# Nanobody replacements against a helix-turn-helix domain protein from Eubacteriales

Target: MKIKQDKRRFDFHDIGLAIKRAREASGMTQEQLAYIVDRAPRTIMYNENDGQHPSLNTFYQMVTMFDISVDQYFYPSKNKGTIP

Starting nanobody binder, numbered sequentially along the chain: QVQLVESGGGLVQAGDSLRLSCAASGRTSGITLAGWFRQALGKEREFVAVINWRLGTTYYTDSVKGRFTISRDNAKNTVYLQMNSLKPEDTAVYYCARSGVSYSSYSPGGEPESYWGQGTQVTVSS

Modelled complex:
């Protein structure tokens, strides 16, 4: 009996961009968001621009702050691009 | 389209209190972040306070923590900024802002939106 490892890796680029767009719409700078979540500004820049994973707690803080839906990033539709 | 109307600004003395109001009209569904920014003469606009409308969580810039309180009234679709122990350094034009991400079958990743009020002057004399 053989068991295969799950080798999937989460791609943070799309959520990072969603955070960036929400932050820009709010009027906050990366420095202000970084202060709020207690991180360096360059950490926010890497999360937003380069898809670098935040810690789970920082991720939670950012998506709940901006009310970003995350389901679509974990459970994408099989029929992407098919919209009436 | 969302329109924001600020009120409550004025001229006060150091140590006084003011309460700013920002009433929203129009469709605000999906626009869940509300806040106050300020711009002093010759300076860039800075974040003062924001509230997540759905969760009620609040965030403040360091210089106003403990003195200012942001709150909301769902029935009136209005956000407030209670400003206590005012200092001359708080003198600025205060702007109400609302933002959010709207989701639809046509935009499952969300469309960011933002709206700004006209500003209300707060002047604190020493």
């Amino acid at each position: 009996m053989k068991i295969k490892q799950d080798k999937r890796r989460f791609d943070f680029h799309d959520i990072g961009l969603a955070i960036k767009r929400a932050r820009e719409a709010s009027g906050m700078t990366q420095e202000q968001l970084a202060y709020i979540v207690d991180r360096a500004p360059r950490t926010i820049m890497y999360n937003e621009n380069d898809g670098q994973h935040p810690s789970l707690n920082t991720f939670y803080q950012m998506v709940t702050m901006f009310d970003i839906s995350v389901d679509q990033y974990f459970y994408p539709s099989k029929n992407k691009g098919t919209i009436p | 389209q969302v329109q924001l109307v600020e009120s409550g600004g004025g001229l006060v003395q150091a140590g006084d209190s003011l309460r700013l109001s920002c009433a929203a009209s129009g469709r605000t569904s999906g626009i869940t972040l509300a806040g106050w920014f300020r711009q002093a003469l010759g300076k860039e606009r800075e974040f003062v306070a924001v509230i997540n409308w759905r969760l009620g969580t609040t965030y403040y810039t360091d210089s106003v923590k403990g003195r200012f309180t942001i709150s909301r009234d769902n029935a009136k679709n209005t956000v407030y900024l209670q400003m206590n122990s005012l200092k001359p350094e708080d003198t600025a034009v205060y702007y109400c802002a609302r933002s959010g991400v709207s989701y639809s079958s046509y935009s499952p990743g969300g469309e960011p939106e933002s709206y700004w009020g006209q500003g209300t002057q707060v002047t604190v004399s020493s």

All structures and outcomes here are computed predictions, untested by experiment.

## Design 1: R54->A and G109->N

Under R54->A and G109->N, predicted affinity for the target goes down sharply. In the starting design, R54 in CDR2 forms a salt bridge with target D67, while G109 in CDR3 only grazes target Q72 and Y73. Alanine cannot keep that bridge, a plausible cause, but the model finds no reliable placement for this variant. The starting design remains the incumbent, meaning the best so far.

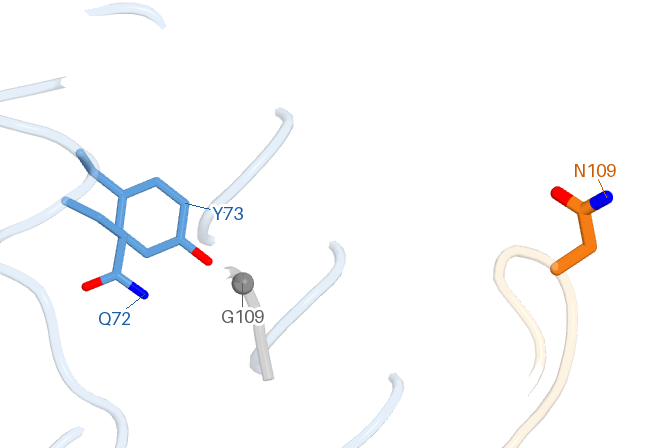
G109->N near target Q72 and Y73, laid onto the earlier pose, with the old side chain gray, the new one orange and the target blue. The close-ups each come from a single predicted structure, whose polar contacts are dashed; some don't hold up in repeat predictions, and the text doesn't count them.

## Design 2: Y106->R, G109->R and P112->V

With Y106->R, G109->R and P112->V in place, the binder is predicted to outbind the incumbent. All three lie in CDR3. R109 reaches target D14 for a salt bridge and packs against it and Y73. V112 keeps the proline's contact with target R21 and adds A25, whose small side chain suits a compact hydrophobic partner. R106 gives up the tyrosine's packing on target P84.

Elsewhere, binder N52 gains a hydrogen bond to target D67, and binder E111 loses its salt bridge with target R21. The new charge pair and packing may outweigh the losses, though no replacement is isolated. This design becomes the incumbent.

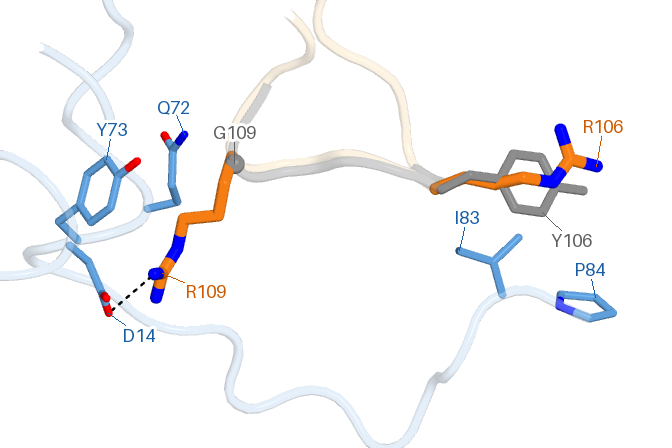
G109->R and Y106->R with target D14, Q72, Y73, I83 and P84.

## Design 3: T57->I, V101->Y and G110->A

Introducing T57->I, V101->Y and G110->A is expected to lower binding. Positions 57 in CDR2 and 110 in CDR3 make no lasting contact before or after. V101, also in CDR3, only brushes target A22 and F66, whereas tyrosine packs against A18, A22 and I68 and hydrogen-bonds to the A18 backbone.

However, binder F47 loses target M28, and the hydrogen bonds from binder N52 to target D67 and from binder Y103 to the target S69 backbone disappear. The larger ring may gain its contacts at its neighbors' expense. The incumbent stays.

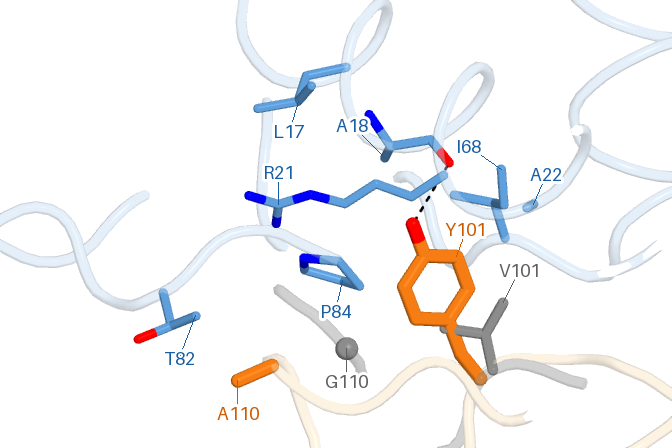
V101->Y and G110->A with target residues including A18, A22 and I68.

## Design 4: R54->L, S99->T and V112->T

Predicted affinity following R54->L, S99->T and V112->T turns out much lower. In CDR3, T99 adds target S26 to the serine's contact with A25, and T112 adds target A22 to R21 and A25. But uncharged L54 scarcely reaches target D67, and binder N52 also loses its bond to that aspartate. Extra packing seems a poor exchange for these polar interactions, and the replacements are dropped.

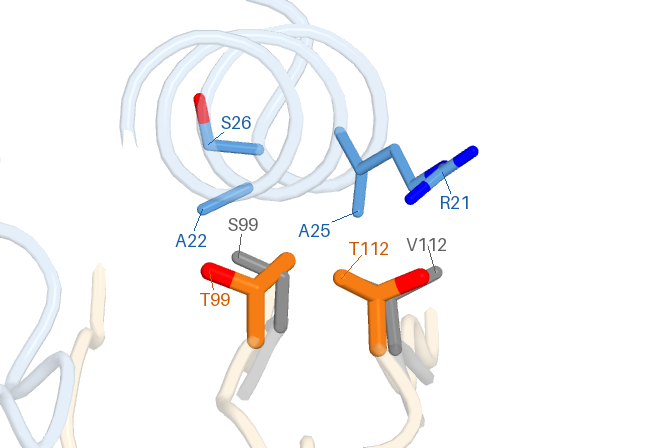
V112->T and S99->T with target R21, A22, A25 and S26.

## Design 5: V101->Y and G110->A

Under V101->Y and G110->A, modelled binding is far worse. Y101 repeats its contacts from design 3, and A110 again has no steady partner. Binder T32 and N52 lose their hydrogen bonds to target D67, and binder F37 loses target M28. Once more, filling the space near target A18 coincides with losses around D67. The contacts do not clearly explain why the drop is steeper without T57->I. The incumbent stands.

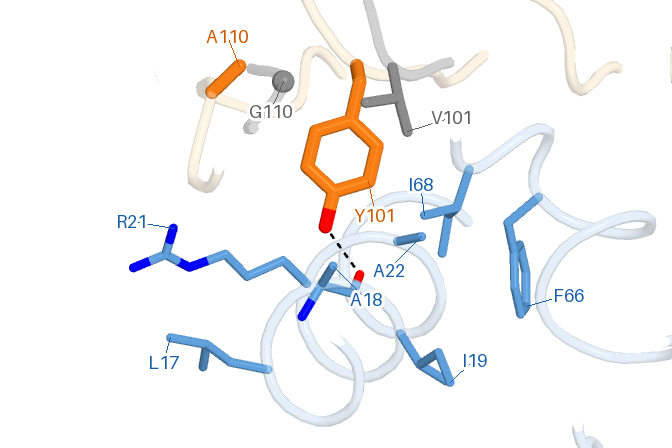
V101->Y and G110->A with target residues including A18, A22, F66 and I68.

## Design 6: T57->I and Y103->G

Under T57->I and Y103->G, computed affinity goes down. Position 57 still has no stable contact. Y103 in CDR3 packs against target I68 and S69 and bonds to the S69 backbone, all of which glycine forfeits. Binder R109 gains a backbone hydrogen bond to target R21, but binder P108 loses its own to target Q72, and binder T32 and N52 lose theirs to target D67. The tyrosine may be steadying the loop in this setting. Neither replacement is kept.

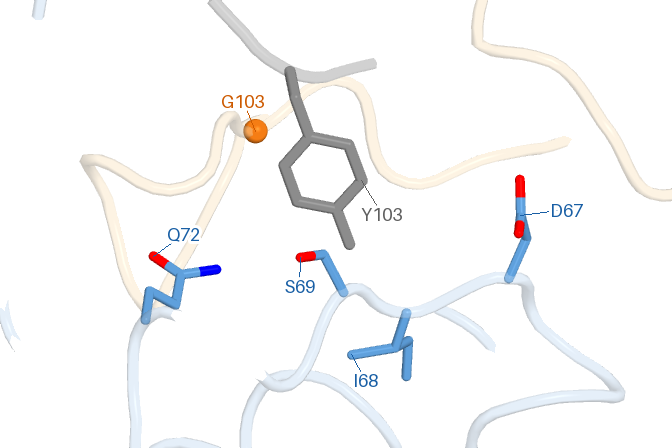
Y103->G with target D67, I68, S69 and Q72.

## Design 7: S29->F, L55->T and V101->Y

With S29->F, L55->T and V101->Y in place, the binder appears in the prediction to roughly match the incumbent. Position 29 in CDR1 has no steady contact with either side chain, and T55 in CDR2 gives up the leucine's faint touch on target T64 and D67. Y101 again lies against target A18, A22 and I68, while binder R109 adds packing on target Q72. This time the bonds to target D67 survive, which may be why the tyrosine is tolerated. The incumbent is retained.

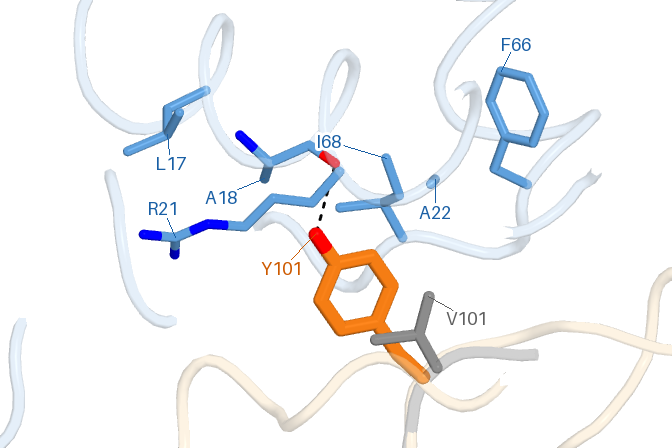
V101->Y with target residues including A18, A22 and I68.

## Design 8: L55->I, S99->K and V112->L

Introducing L55->I, S99->K and V112->L is predicted to lower binding greatly. In the incumbent, L55 is marginal, but S99 and V112 both rest on the target helix at A25. Longer side chains could crowd that close approach, although no trustworthy complex emerges to show it. The replacements are discarded.

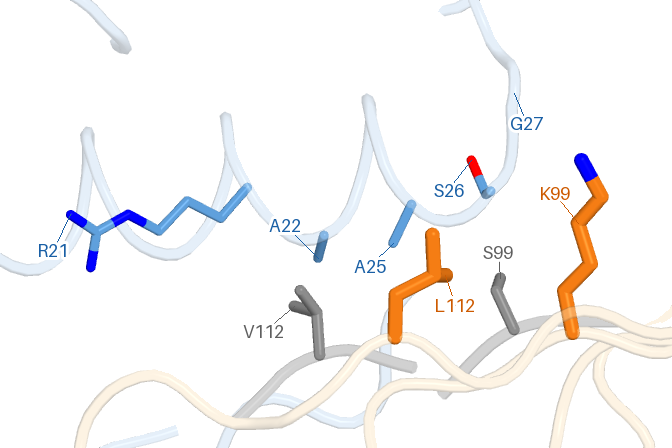
V112->L and S99->K with target R21, A22, A25, S26 and G27.

## Design 9: S29->F, V101->Y and G110->A

Predicted affinity following S29->F, V101->Y and G110->A turns out higher. Y101 now hydrogen-bonds to the backbone of target F66 instead of sitting against A18. In CDR1, T32 gains packing on target F66 and L33 on target M65. In exchange, binder Y103 leaves target S69, and binder R109 leaves target Y73 and approaches the like-charged R21.

Only S29->F separates this design from design 5, so it makes the difference in this combination. Since F29, like A110, has no steady target contact, the effect is presumably indirect, perhaps through the shape of CDR1. This is the new incumbent.

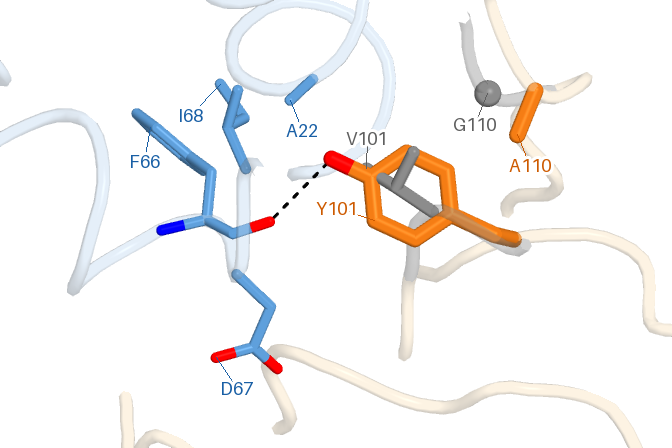
V101->Y and G110->A with target A22, F66, D67 and I68.

## Design 10: N52->R, R54->S and Y101->T

Under N52->R, R54->S and Y101->T, binding is predicted to be much worse. In the incumbent, N52 hydrogen-bonds to target D67 and the backbone of T64 and M65, R54 pairs with D67, and Y101 bonds to the F66 backbone. The variant has no dependable pose. Moving the positive charge to position 52 evidently does not rescue the combination, perhaps because these bonds need precise side-chain lengths. The incumbent stays.

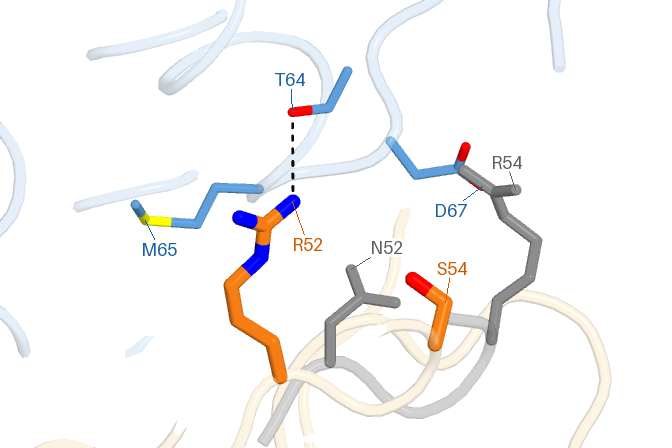
N52->R and R54->S with target T64, M65 and D67.

## Design 11: Y59->K, S99->H and S114->K

Under Y59->K, S99->H and S114->K, modelled affinity goes down steeply. Y59 in CDR2 had covered hydrophobic target I36 and M65. The CDR3 serines had fitted against target A25, with S99 also touching S26 and S114 bonding to the A25 backbone. Charge on a greasy patch and bulk against a helix are both plausible liabilities, but the binder's placement is too uncertain to tell. Nothing is carried forward.

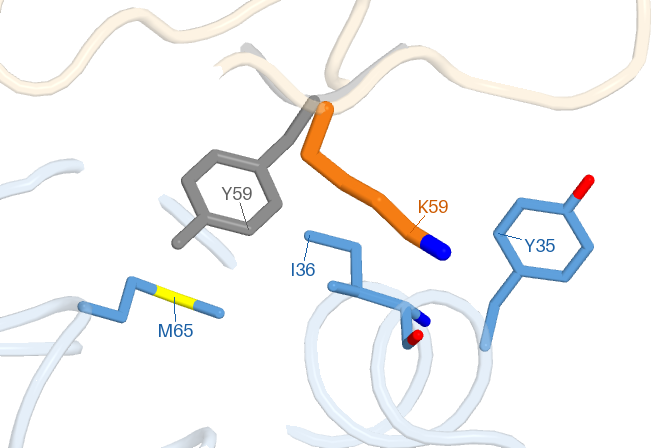
Y59->K near target Y35, I36 and M65, laid onto the earlier pose.

## Design 12: L33->Y, S99->N and P108->S

With L33->Y, S99->N and P108->S in place, the binder is expected to underperform the incumbent badly. L33 had packed against target M65 and F66, S99 against A25 and S26, and P108 in CDR3 had no steady partner. The model cannot settle on a complex. Enlarging two snug residues may be responsible, as may losing the proline's rigidity. The incumbent holds.

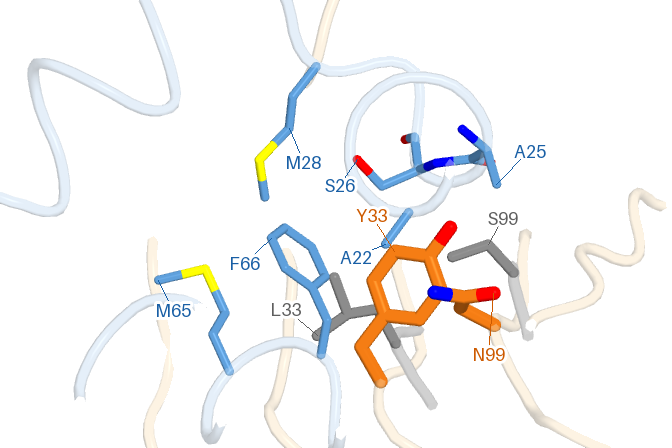
L33->Y and S99->N with target residues including A25, S26, M65 and F66.

## Design 13: L33->F, Y59->F and R109->V

Introducing L33->F, Y59->F and R109->V lowers computed binding by a wide margin. Position 33 again takes a ring beside target M65 and F66, position 59 loses its hydroxyl near target I36, and valine cannot maintain the salt bridge to target D14. Without a credible pose, these costs cannot be separated. All three are dropped.

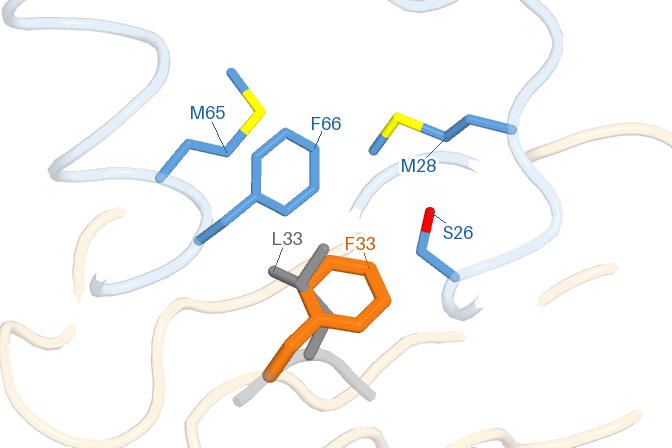
L33->F with target S26, M28, M65 and F66.

## Design 14: L55->W, Y59->F and P108->L

Predicted affinity following L55->W, Y59->F and P108->L turns out far lower, and the binder has no well-defined position. L55 had only skimmed target T64, P108 had no lasting contact, and F59 could in principle still cover target I36 and M65. The old contacts therefore explain little, though bulk at 55 or altered loop shape might matter. The incumbent remains.

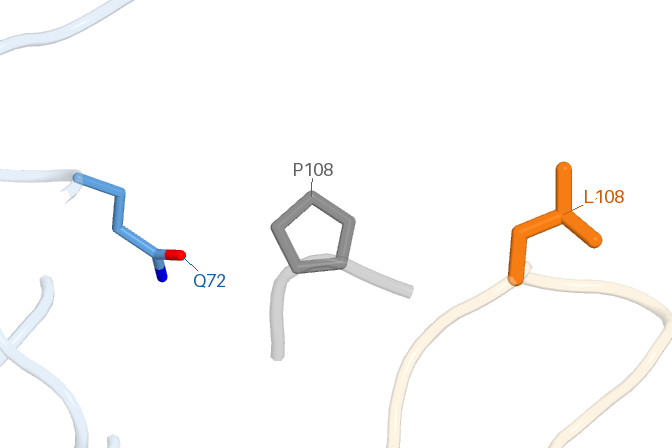
P108->L near target Q72, laid onto the earlier pose.

## Design 15: L33->F and L55->M

Under L33->F and L55->M, modelled binding is much worse, again without a reliable complex. L55 contributed little at target T64, so suspicion falls on L33. Every design with a ring there has fared poorly, suggesting limited room beside target M65 and F66, although that replacement is never tested alone. Both are discarded.

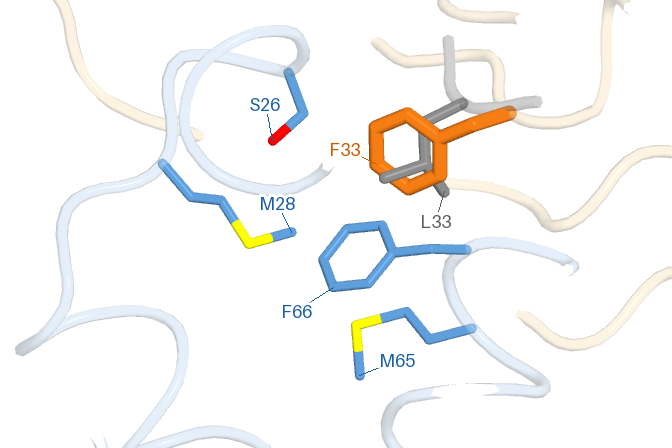
L33->F with target S26, M28, M65 and F66.

## Design 16: L55->T and Y103->G

Under L55->T and Y103->G, predicted affinity goes up. Neither new residue holds a steady contact. T55 surrenders only a graze with target T64, and Y103, unlike in design 6, is already disengaged. Binder R106 now packs against target D67 and forms a backbone-to-backbone hydrogen bond with S69. Binder F37 gains target S26, and binder R109 escapes its like-charge encounter with target R21. Glycine may let CDR3 settle differently, though T55 could also contribute. Both replacements are kept.

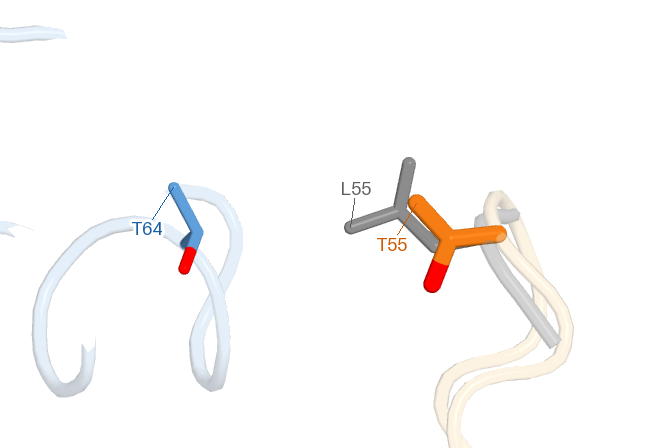
L55->T beside target T64.

## The final design and what this target wants

Design 16 is the overall best, with a confidently modelled interface and far better predicted binding than the start. It carries S29->F, L55->T, V101->Y, Y103->G, Y106->R, G109->R, G110->A and P112->V.

Final sequence: QVQLVESGGGLVQAGDSLRLSCAASGRTFGITLAGWFRQALGKEREFVAVINWRTGTTYYTDSVKGRFTISRDNAKNTVYLQMNSLKPEDTAVYYCARSGYSGSSRSPRAEVESYWGQGTQVTVSS

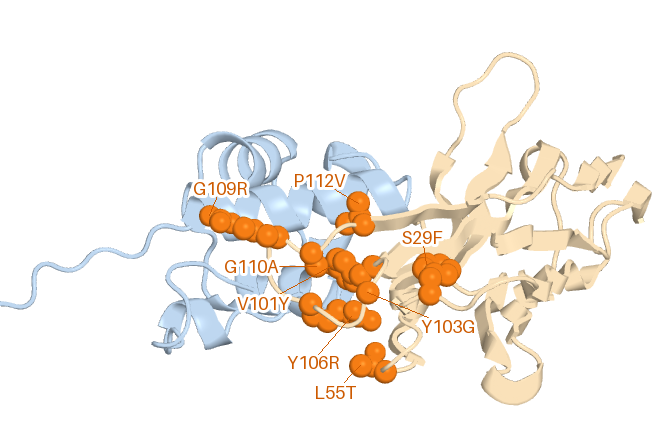
The final complex, with the target pale blue, the binder pale orange and side chains that differ from the start as orange spheres.

The predictions favor polar partners for the target's T64 to D67 stretch: binder N52 and Y101 for backbone hydrogen bonds, and R54 for a salt bridge with D67. Binder R109 supplies another bridge at target D14. Against the helix bearing target R21 and A25, they favor compact residues, namely binder S99, V112 and S114.

Hydrophobic coverage comes from binder L33 on target M65 and F66, Y59 on I36 and M65, and P108 on D14, I15 and Y73. The framework contributes too, with binder F37, F47 and W116 along target S26 to I36, and binder D62 and K65 hydrogen-bonding to target Y35.

The predictions argue against removing R54, putting rings at 33, enlarging 99 or replacing Y59, although each was tried only alongside other replacements. They favor Y101 and G103 only in some combinations, so such replacements are best judged by what happens across the whole interface, especially around target D67.